# Reading a nanobody's interface with TfoX

The starting design is a 118-residue nanobody modelled against the bacterial competence protein TfoX, or possibly one domain of it. Every structure and binding effect here is a computational prediction; none is a laboratory measurement.

Target: MKNLGPKSREWLASVGVHSWDDVARLGVVETYKMVKEAYPEKVTLNMLYGLQAGLLEIPWNELPQDIKDELKRQVEEM

Starting design: QVQLQESGGGLVQAGGSLRLSCAASGSISSKSLMGWYRQAPGKEREFVAAIDYNGTTIYADSVKGRFTISRDNAKNTVYLQMNSLKPEDTAVYYCAVLDISPSGKLYWGQGTQVTVSS

This is the structural model for those sequences.
């Protein structure tokens, strides 16, 4: 999975996520929740934003704030 | 349900310009990103440019200074002005829309061919 660090790839693999196609199929929010449940002390909102930016193939620091805010809202309301 | 209609592709000489358009049918929220990707023969699809509802733009390094993305929210249409075109810009250009509210799905157009001759 391009643009992810080795720890993030390891955590995703442990919950059955091995490719960007897997992320697209599950959805960014659901993927984040699976890995957050497995690694609650390690996984932060930065991973949520990184999953979205990686799926879009844009640099992490260029994801618009309105998009980040909505992603945060969706994971906090569930 | 979002459907995307691309237009504006074609054949142009190096140094020339083209303007791509992509109109989205259906409702698109203020939590949306509209953009362009491209795929040259034998290469992976790559990001070109995107723009959010408020006009914030994102460009791939390879097109900065040459391409300008813009968006008309009243028409749900995204535009790509491509100036100083190079043969390396030859590709099928795909329109894409991400609307996080309500679904978070990424919608794709059918693509339009851009060919830049030397």
């Amino acid at each position: 999975m391009k643009n992810l660090g080795p720890k993030s790839r390891e955590w995703l693999a442990s919950v059955g996520v091995h490719s960007w196609d897997d992320v697209a199929r599950l959805g960014v929010v659901e993927t984040y929740k699976m890995v957050k449940e497995a690694y609650p002390e390690k996984v932060t909102l930065n991973m949520l934003y990184g999953l979205q930016a990686g799926l879009l193939e844009i640099p992490w620091n260029e994801l618009p704030q309105d998009i980040k805010d909505e992603l945060k809202r969706q994971v906090e309301e569930m | 349900q979002v459907q995307l209609q691309e237009s504006g592709g074609g054949l142009v000489q190096a140094g020339g310009s083209l303007r791509l358009s992509c109109a989205a049918s259906g409702s698109i929220s203020s939590k949306s990103l509209m953009g362009w990707y491209r795929q040259a023969p034998g290469k992976e699809r790559e990001f070109v440019a995107a723009i959010d509802y408020n006009g914030t733009t994102i460009y791939a390094d390879s097109v900065k200074g040459r391409f300008t993305i813009s968006r008309d929210n009243a028409k749900n249409t995204v535009y790509l002005q491509m100036n100083s075109l190079k043969p390396e810009d030859t590709a099928v250009y795909y329109c894409a829309v991400l609307d996080i509210s309500p679904s978070g799905k990424l919608y794709w157009g059918q693509g339009t061919q851009v060919t830049v001759s030397s």

Numbering runs sequentially along each chain, without an antibody scheme. The binder's framework residues Tyr37 and Phe47 rest against the target's Leu56–Ile58 stretch. CDR1 and CDR2 lie beside target Pro64 and the helix that follows, while in CDR3, Ile100 nestles against target Ile67, Glu70 and Leu71.

Each variant carries swaps in the binder and is compared with the incumbent, the best design so far.

## 1. p.Asp52Asn and p.Leu106Ala

How would you describe the impact of these swaps on binding?

Result: Strongly negative, most likely.

Binder Asp52, in CDR2, touches target Pro64 and lies near the like-charged Asp66. Binder Leu106, in CDR3, contacts target Leu56. Asparagine removes a charge and alanine trims a hydrophobic side chain, but the variant has no reliable pose to show which matters.

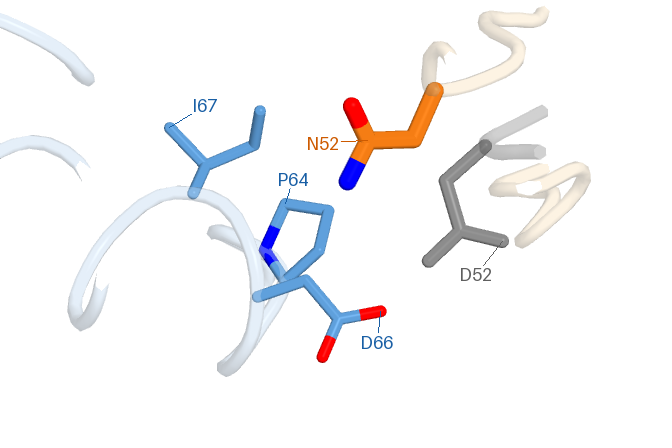
The p.Asp52Asn swap near target Pro64, Asp66 and Ile67, with the old side chain gray, the new one orange and target residues blue. The close-ups each come from a single predicted structure, whose polar contacts are dashed; the description keeps to bonds found in a majority of the models.

## 2. p.Leu33Asp and p.Leu98Thr

Does this pair reduce affinity for the target?

Result: Yes, predicted affinity falls sharply.

Binder Leu33 (CDR1) leans on target Pro64, and binder Leu98 (CDR3) on target Gln52 and Leu56. The variant cannot be placed with confidence. A carboxylate may be costly on this largely nonpolar surface, though neither swap is isolated.

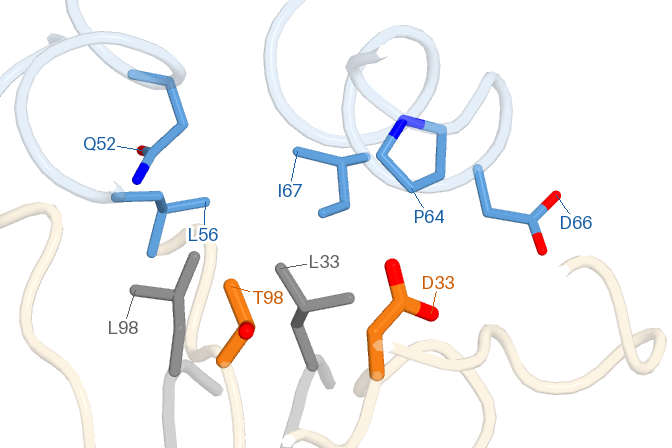
The p.Leu33Asp and p.Leu98Thr swaps with target Gln52, Leu56, Pro64, Asp66 and Ile67.

## 3. p.Ile58Arg and p.Ser101His

Is this variant worse at binding than the incumbent?

Result: Yes, far worse in the prediction.

The binder's Ile58 (CDR2) sits against the target's own Ile58, Glu62 and Pro64, while binder Ser101 (CDR3) grazes target Glu70. Both replacements are bulkier and might crowd the interface, but the pose is too uncertain to tell.

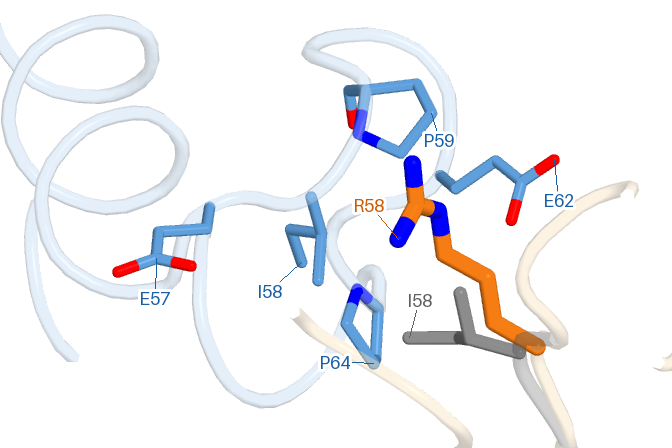
The p.Ile58Arg swap, laid onto the earlier pose, near target Ile58, Glu62 and Pro64.

## 4. p.Ser32Leu and p.Ile58Ser

Would you classify this variant as affinity-enhancing, affinity-reducing or neutral?

Result: Strongly affinity-reducing, as modelled.

Binder Ser32 (CDR1) only brushes target Ile67. Leucine adds bulk there, while serine at binder position 58 removes hydrophobic surface facing target Pro64. Again no dependable pose emerges, so the cause stays open.

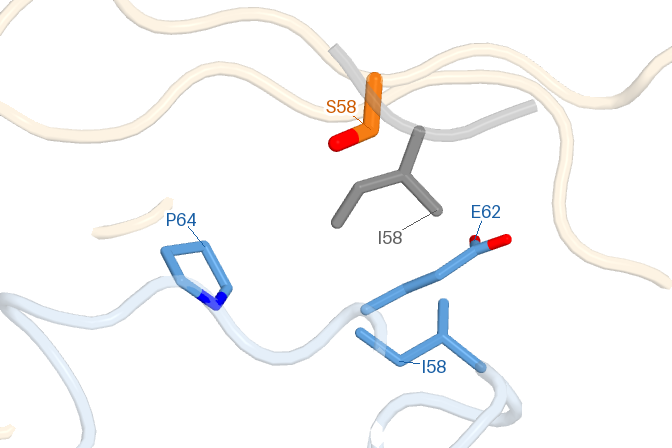
The p.Ile58Ser swap beside target Ile58, Glu62 and Pro64.

## 5. p.Tyr53Trp

Is this swap expected to increase affinity?

Result: Yes, an increase is expected.

Binder Tyr53 (CDR2) has no lasting target contact, whereas tryptophan lies against target Asp66 and Ile67. Its larger ring plausibly reaches helix surface that tyrosine leaves uncovered. Binder Lys31 also gains a salt bridge to target Glu70, though it nears the like-charged Arg73. This variant becomes the incumbent.

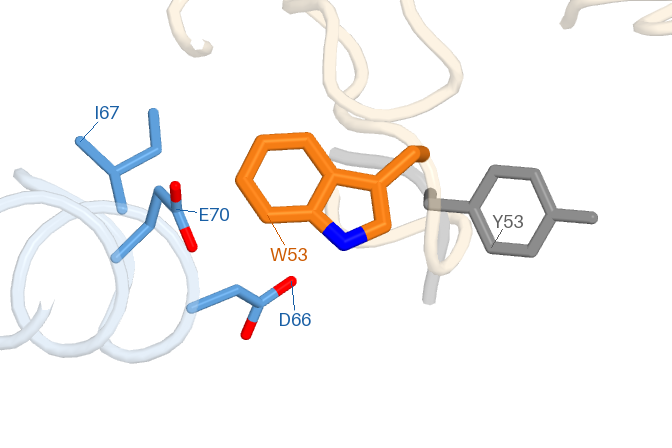
The p.Tyr53Trp swap with target Asp66, Ile67 and Glu70.

## 6. p.Asp52Ser and p.Ile58Gln

What impact do these swaps have on binding?

Result: A large negative one, most likely.

Binder Ser52 replaces an unfavorable charge pairing with a hydrogen bond to target Asp66, and binder Gln58 still touches target Glu62 and Pro64. These contacts do not explain the drop, although binder Asn54 and Thr56 lose some packing nearby.

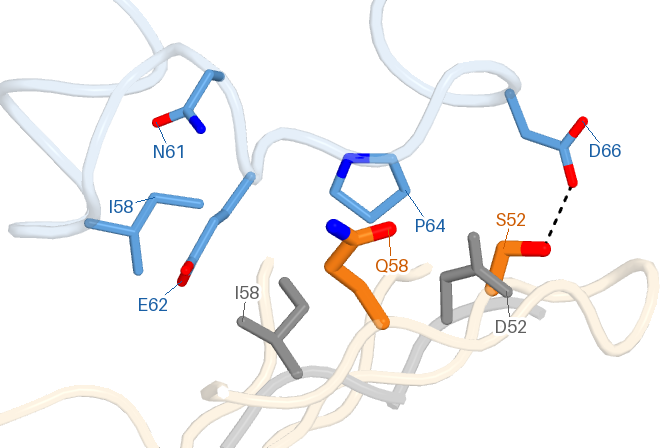
The p.Ile58Gln and p.Asp52Ser swaps near target Ile58, Glu62, Pro64 and Asp66.

## 7. p.Leu98Ser and p.Ser101Gly

Do these swaps reduce the binder's affinity?

Result: No, predicted affinity increases.

Binder position 98 goes from packing against target Leu56 to skimming it and Gln52. Position 101 gives up a hydrogen bond to target Glu70, but the glycine's backbone bonds to target Val28's backbone and to Gln52. Binder Ile100 and Gly104 also reach that glutamine, while Lys31 loses its salt bridge. Together, the smaller residues may let CDR3 settle differently. Both are carried forward.

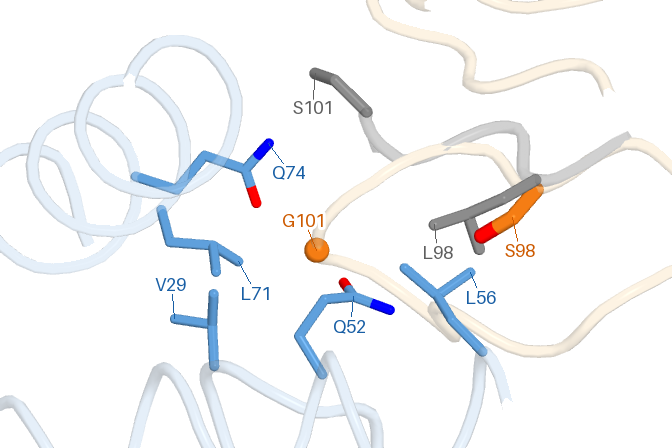
The p.Ser101Gly and p.Leu98Ser swaps near target Val29, Gln52 and Leu56, with the old binder laid onto the new pose.

## 8. p.Asn54Ala

Does this variant bind worse than the incumbent?

Result: No, they are predicted to be comparable.

Binder Asn54 (CDR2) hydrogen-bonds to target Asp66, which alanine scarcely reaches. The bond seems to add little, perhaps because water can replace it. The incumbent keeps Asn54.

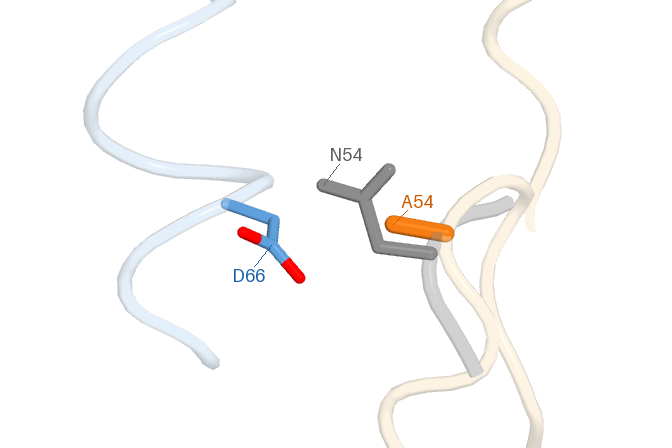
The p.Asn54Ala swap beside target Asp66.

## 9. p.Asp52Lys and p.Leu106Phe

Is this variant affinity-enhancing, affinity-reducing or neutral?

Result: Markedly affinity-reducing, by prediction.

Lysine offers an opposite charge to target Asp66, and phenylalanine enlarges the side chain facing target Leu56. Yet no trustworthy pose results. Either residue might be too large for its site.

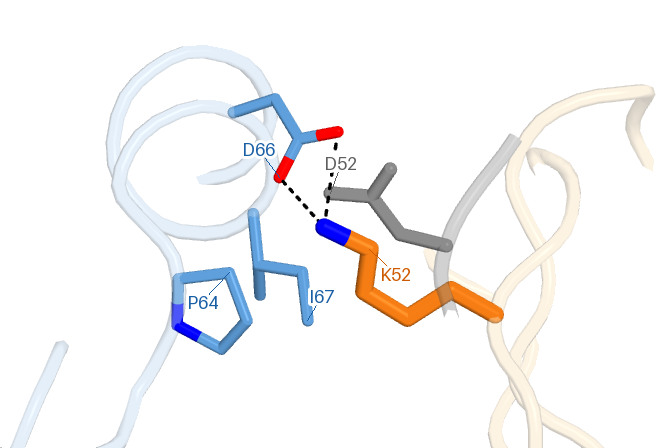
The p.Asp52Lys swap with target Pro64, Asp66 and Ile67.

## 10. p.Ile100Lys

Would you expect this swap to increase affinity?

Result: No; a decrease is expected.

Binder Ile100 fits against target Gln52, Ile67 and Leu71. Lysine keeps only the backbone hydrogen bond to target Gln74. The binder shifts, and its Arg45 loses a salt bridge to target Glu57. A hydrophobic side chain seems to suit this patch better than a charged one.

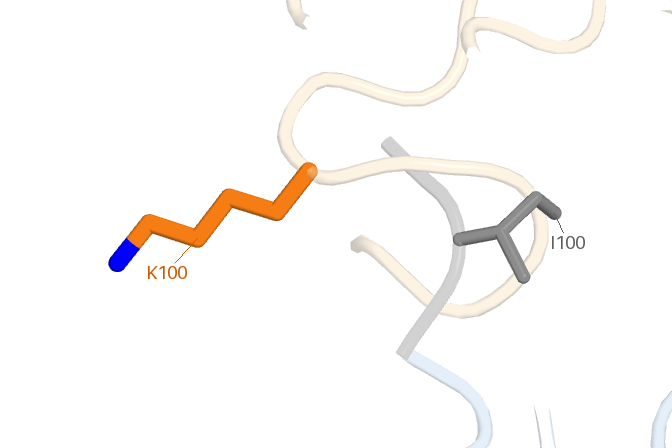
The p.Ile100Lys swap, with the old binder laid onto the new pose and no target residue close enough to draw.

## 11. p.Trp53Tyr

How would you describe this swap's effect on binding?

Result: Very negative, most likely.

Binder Trp53 now covers target Asp66, Ile67 and Glu70, and tyrosine holds none of them steadily. Neighboring CDR2 residues also lose contacts with Asp66. Tested alone in both directions, the larger ring appears to anchor this loop.

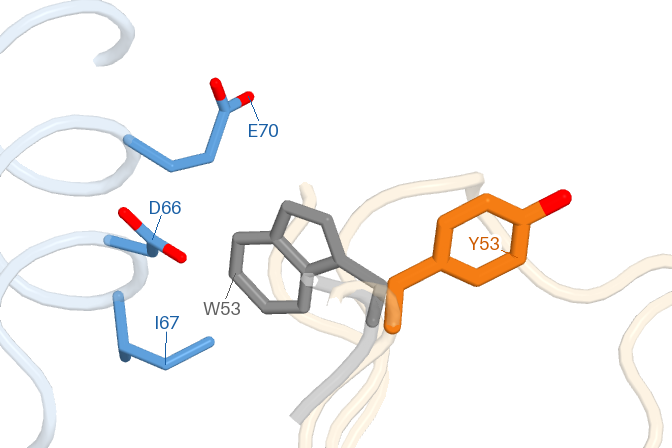
The p.Trp53Tyr swap near target Asp66, Ile67 and Glu70.

## 12. p.Thr56Gly and p.Ser103Glu

Does this pair lower affinity?

Result: Yes, computed affinity drops steeply.

Binder Thr56 (CDR2) touches target Pro64 and hydrogen-bonds to Asp66; glycine does neither. At CDR3 position 103, glutamate, like serine, only grazes the target around Ala24 and Gly27. Binder Gly101 loses both backbone bonds, suggesting that CDR3 is unsettled, though either swap could be responsible.

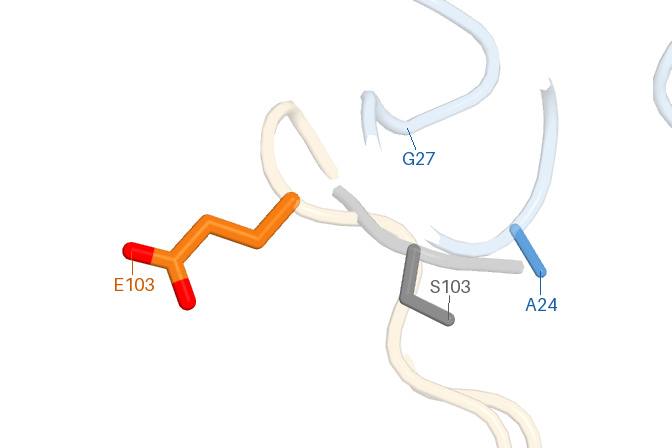
The p.Ser103Glu swap beside target Ala24 and Gly27.

## 13. p.Ser98Ala and p.Lys105Leu

Is this variant a worse binder than the incumbent?

Result: Yes, it is modelled as worse.

Alanine at binder position 98 still brushes target Leu56, but no longer Gln52. Binder Lys105 (CDR3) rests on target Ala24, whereas leucine finds no stable partner. Gly101's backbone bonds disappear again, so the pair may disturb how the loop sits.

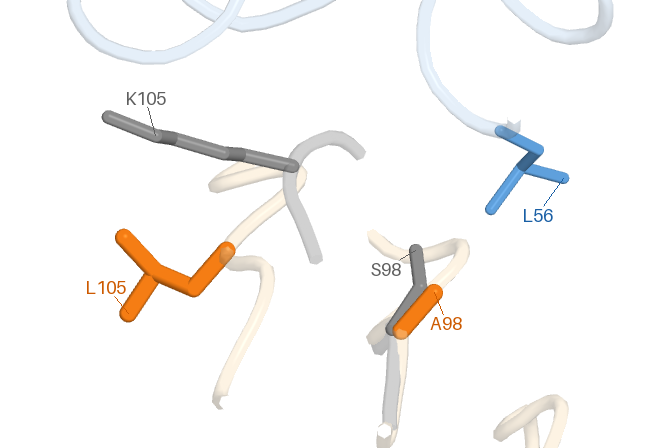
The p.Lys105Leu and p.Ser98Ala swaps with target Leu56, the old binder laid onto the new pose.

## 14. p.Ser98Asp and p.Leu106Val

How would you classify this variant: affinity-enhancing, affinity-reducing or neutral?

Result: Heavily affinity-reducing, as computed.

Binder Asp98 gains a hydrogen bond to target Gln52, while binder position 106 moves from target Leu56 to Leu55. Binder Ile100 loses its contact with Gln52. The new bond may not repay the cost of placing a charge near leucines, but the shorter valine could also matter.

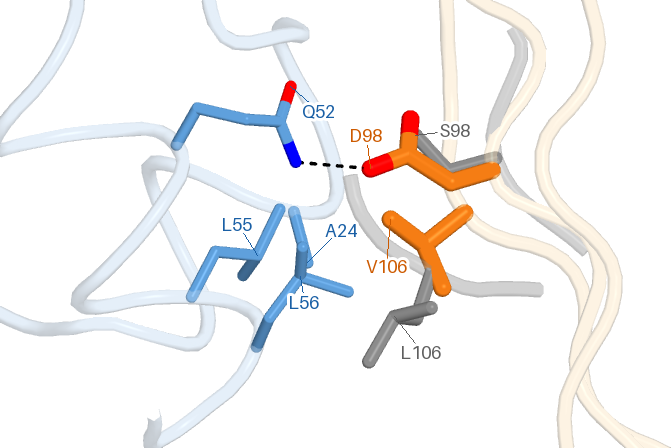
The p.Leu106Val and p.Ser98Asp swaps near target Gln52, Leu55 and Leu56, with the old binder laid onto the new pose.

## 15. p.Asp52Thr and p.Pro102Arg

Are these swaps expected to increase affinity?

Result: Yes, a gain is expected.

Binder Thr52 sheds aspartate's charge, hydrogen-bonds to target Asp66 and also packs against Pro64 and Ile67. In CDR3, Pro102 skims target Leu26–Val28 and Gln74, and arginine skims only Gln74. Binder Lys31 regains its salt bridge.

Threonine's hydroxyl and methyl plausibly suit this mixed surface. Losing the charge is no guarantee, as the asparagine and serine variants show, and replacing proline may also help. Both swaps join the incumbent.

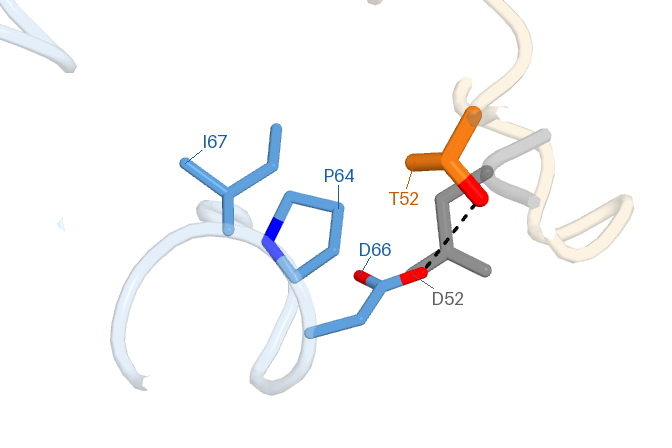
The p.Asp52Thr swap with target Pro64, Asp66 and Ile67.

## 16. p.Thr56Phe

What is this swap's impact on binding?

Result: Negligible, most likely.

Binder Thr56 touches target Pro64, while phenylalanine makes no consistent contact. Binder Thr52 also loses its contacts with target Asp66 and Ile67. These losses do not explain the even outcome, and they caution against crediting Thr52 alone for the previous gain. The incumbent stands.

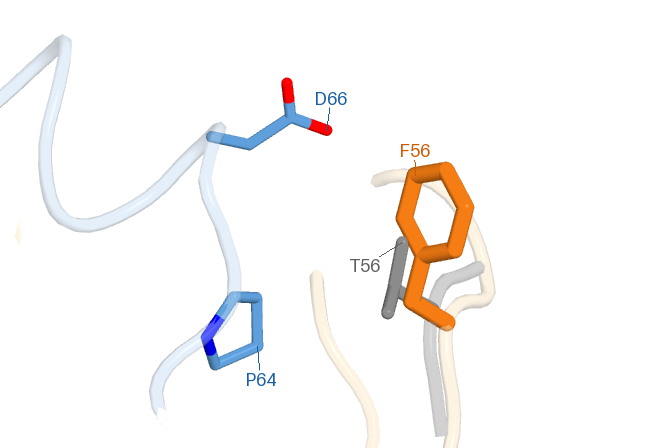
The p.Thr56Phe swap near target Pro64 and Asp66.

## The final design

The best design is variant 15, which carries p.Asp52Thr, p.Tyr53Trp, p.Leu98Ser, p.Ser101Gly and p.Pro102Arg. It is predicted to bind far better than the start, with a confidently modelled interface.

Final design: QVQLQESGGGLVQAGGSLRLSCAASGSISSKSLMGWYRQAPGKEREFVAAITWNGTTIYADSVKGRFTISRDNAKNTVYLQMNSLKPEDTAVYYCAVSDIGRSGKLYWGQGTQVTVSS

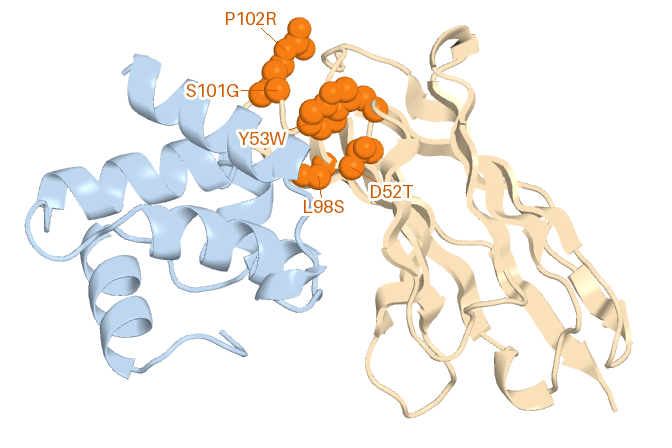
The final complex, with the target pale blue, the binder pale orange and side chains that differ from the start as orange spheres.

## What TfoX wants from a binder

The predictions favor hydrophobic cover on the target helix around Ile67. The clearest evidence is for a large aromatic, tryptophan, at binder position 53 and an aliphatic side chain, isoleucine, at 100. Beside target Asp66, they favor a compact, neutral Thr52, though only in combination with Arg102.

In CDR3 they favor small residues, Ser98 together with Gly101. In the final model, binder Ser103 hydrogen-bonds to the target's backbone between Leu26 and Glu30, with Lys105 and Leu106 resting nearby. Binder Leu33, Tyr37 and Phe47 cover target Leu56–Ile58, and binder Lys31, Glu44 and Arg45 form salt bridges with target Glu70, Lys2 and Glu57, respectively.

Binder positions 54 and 56 each tolerate the single swap tested. The predictions argue against tyrosine at 53 and lysine at 100. They also discourage replacing binder Ile58 or Leu106, or adding acids at 33, 98 or 103, although those warnings rest on paired swaps.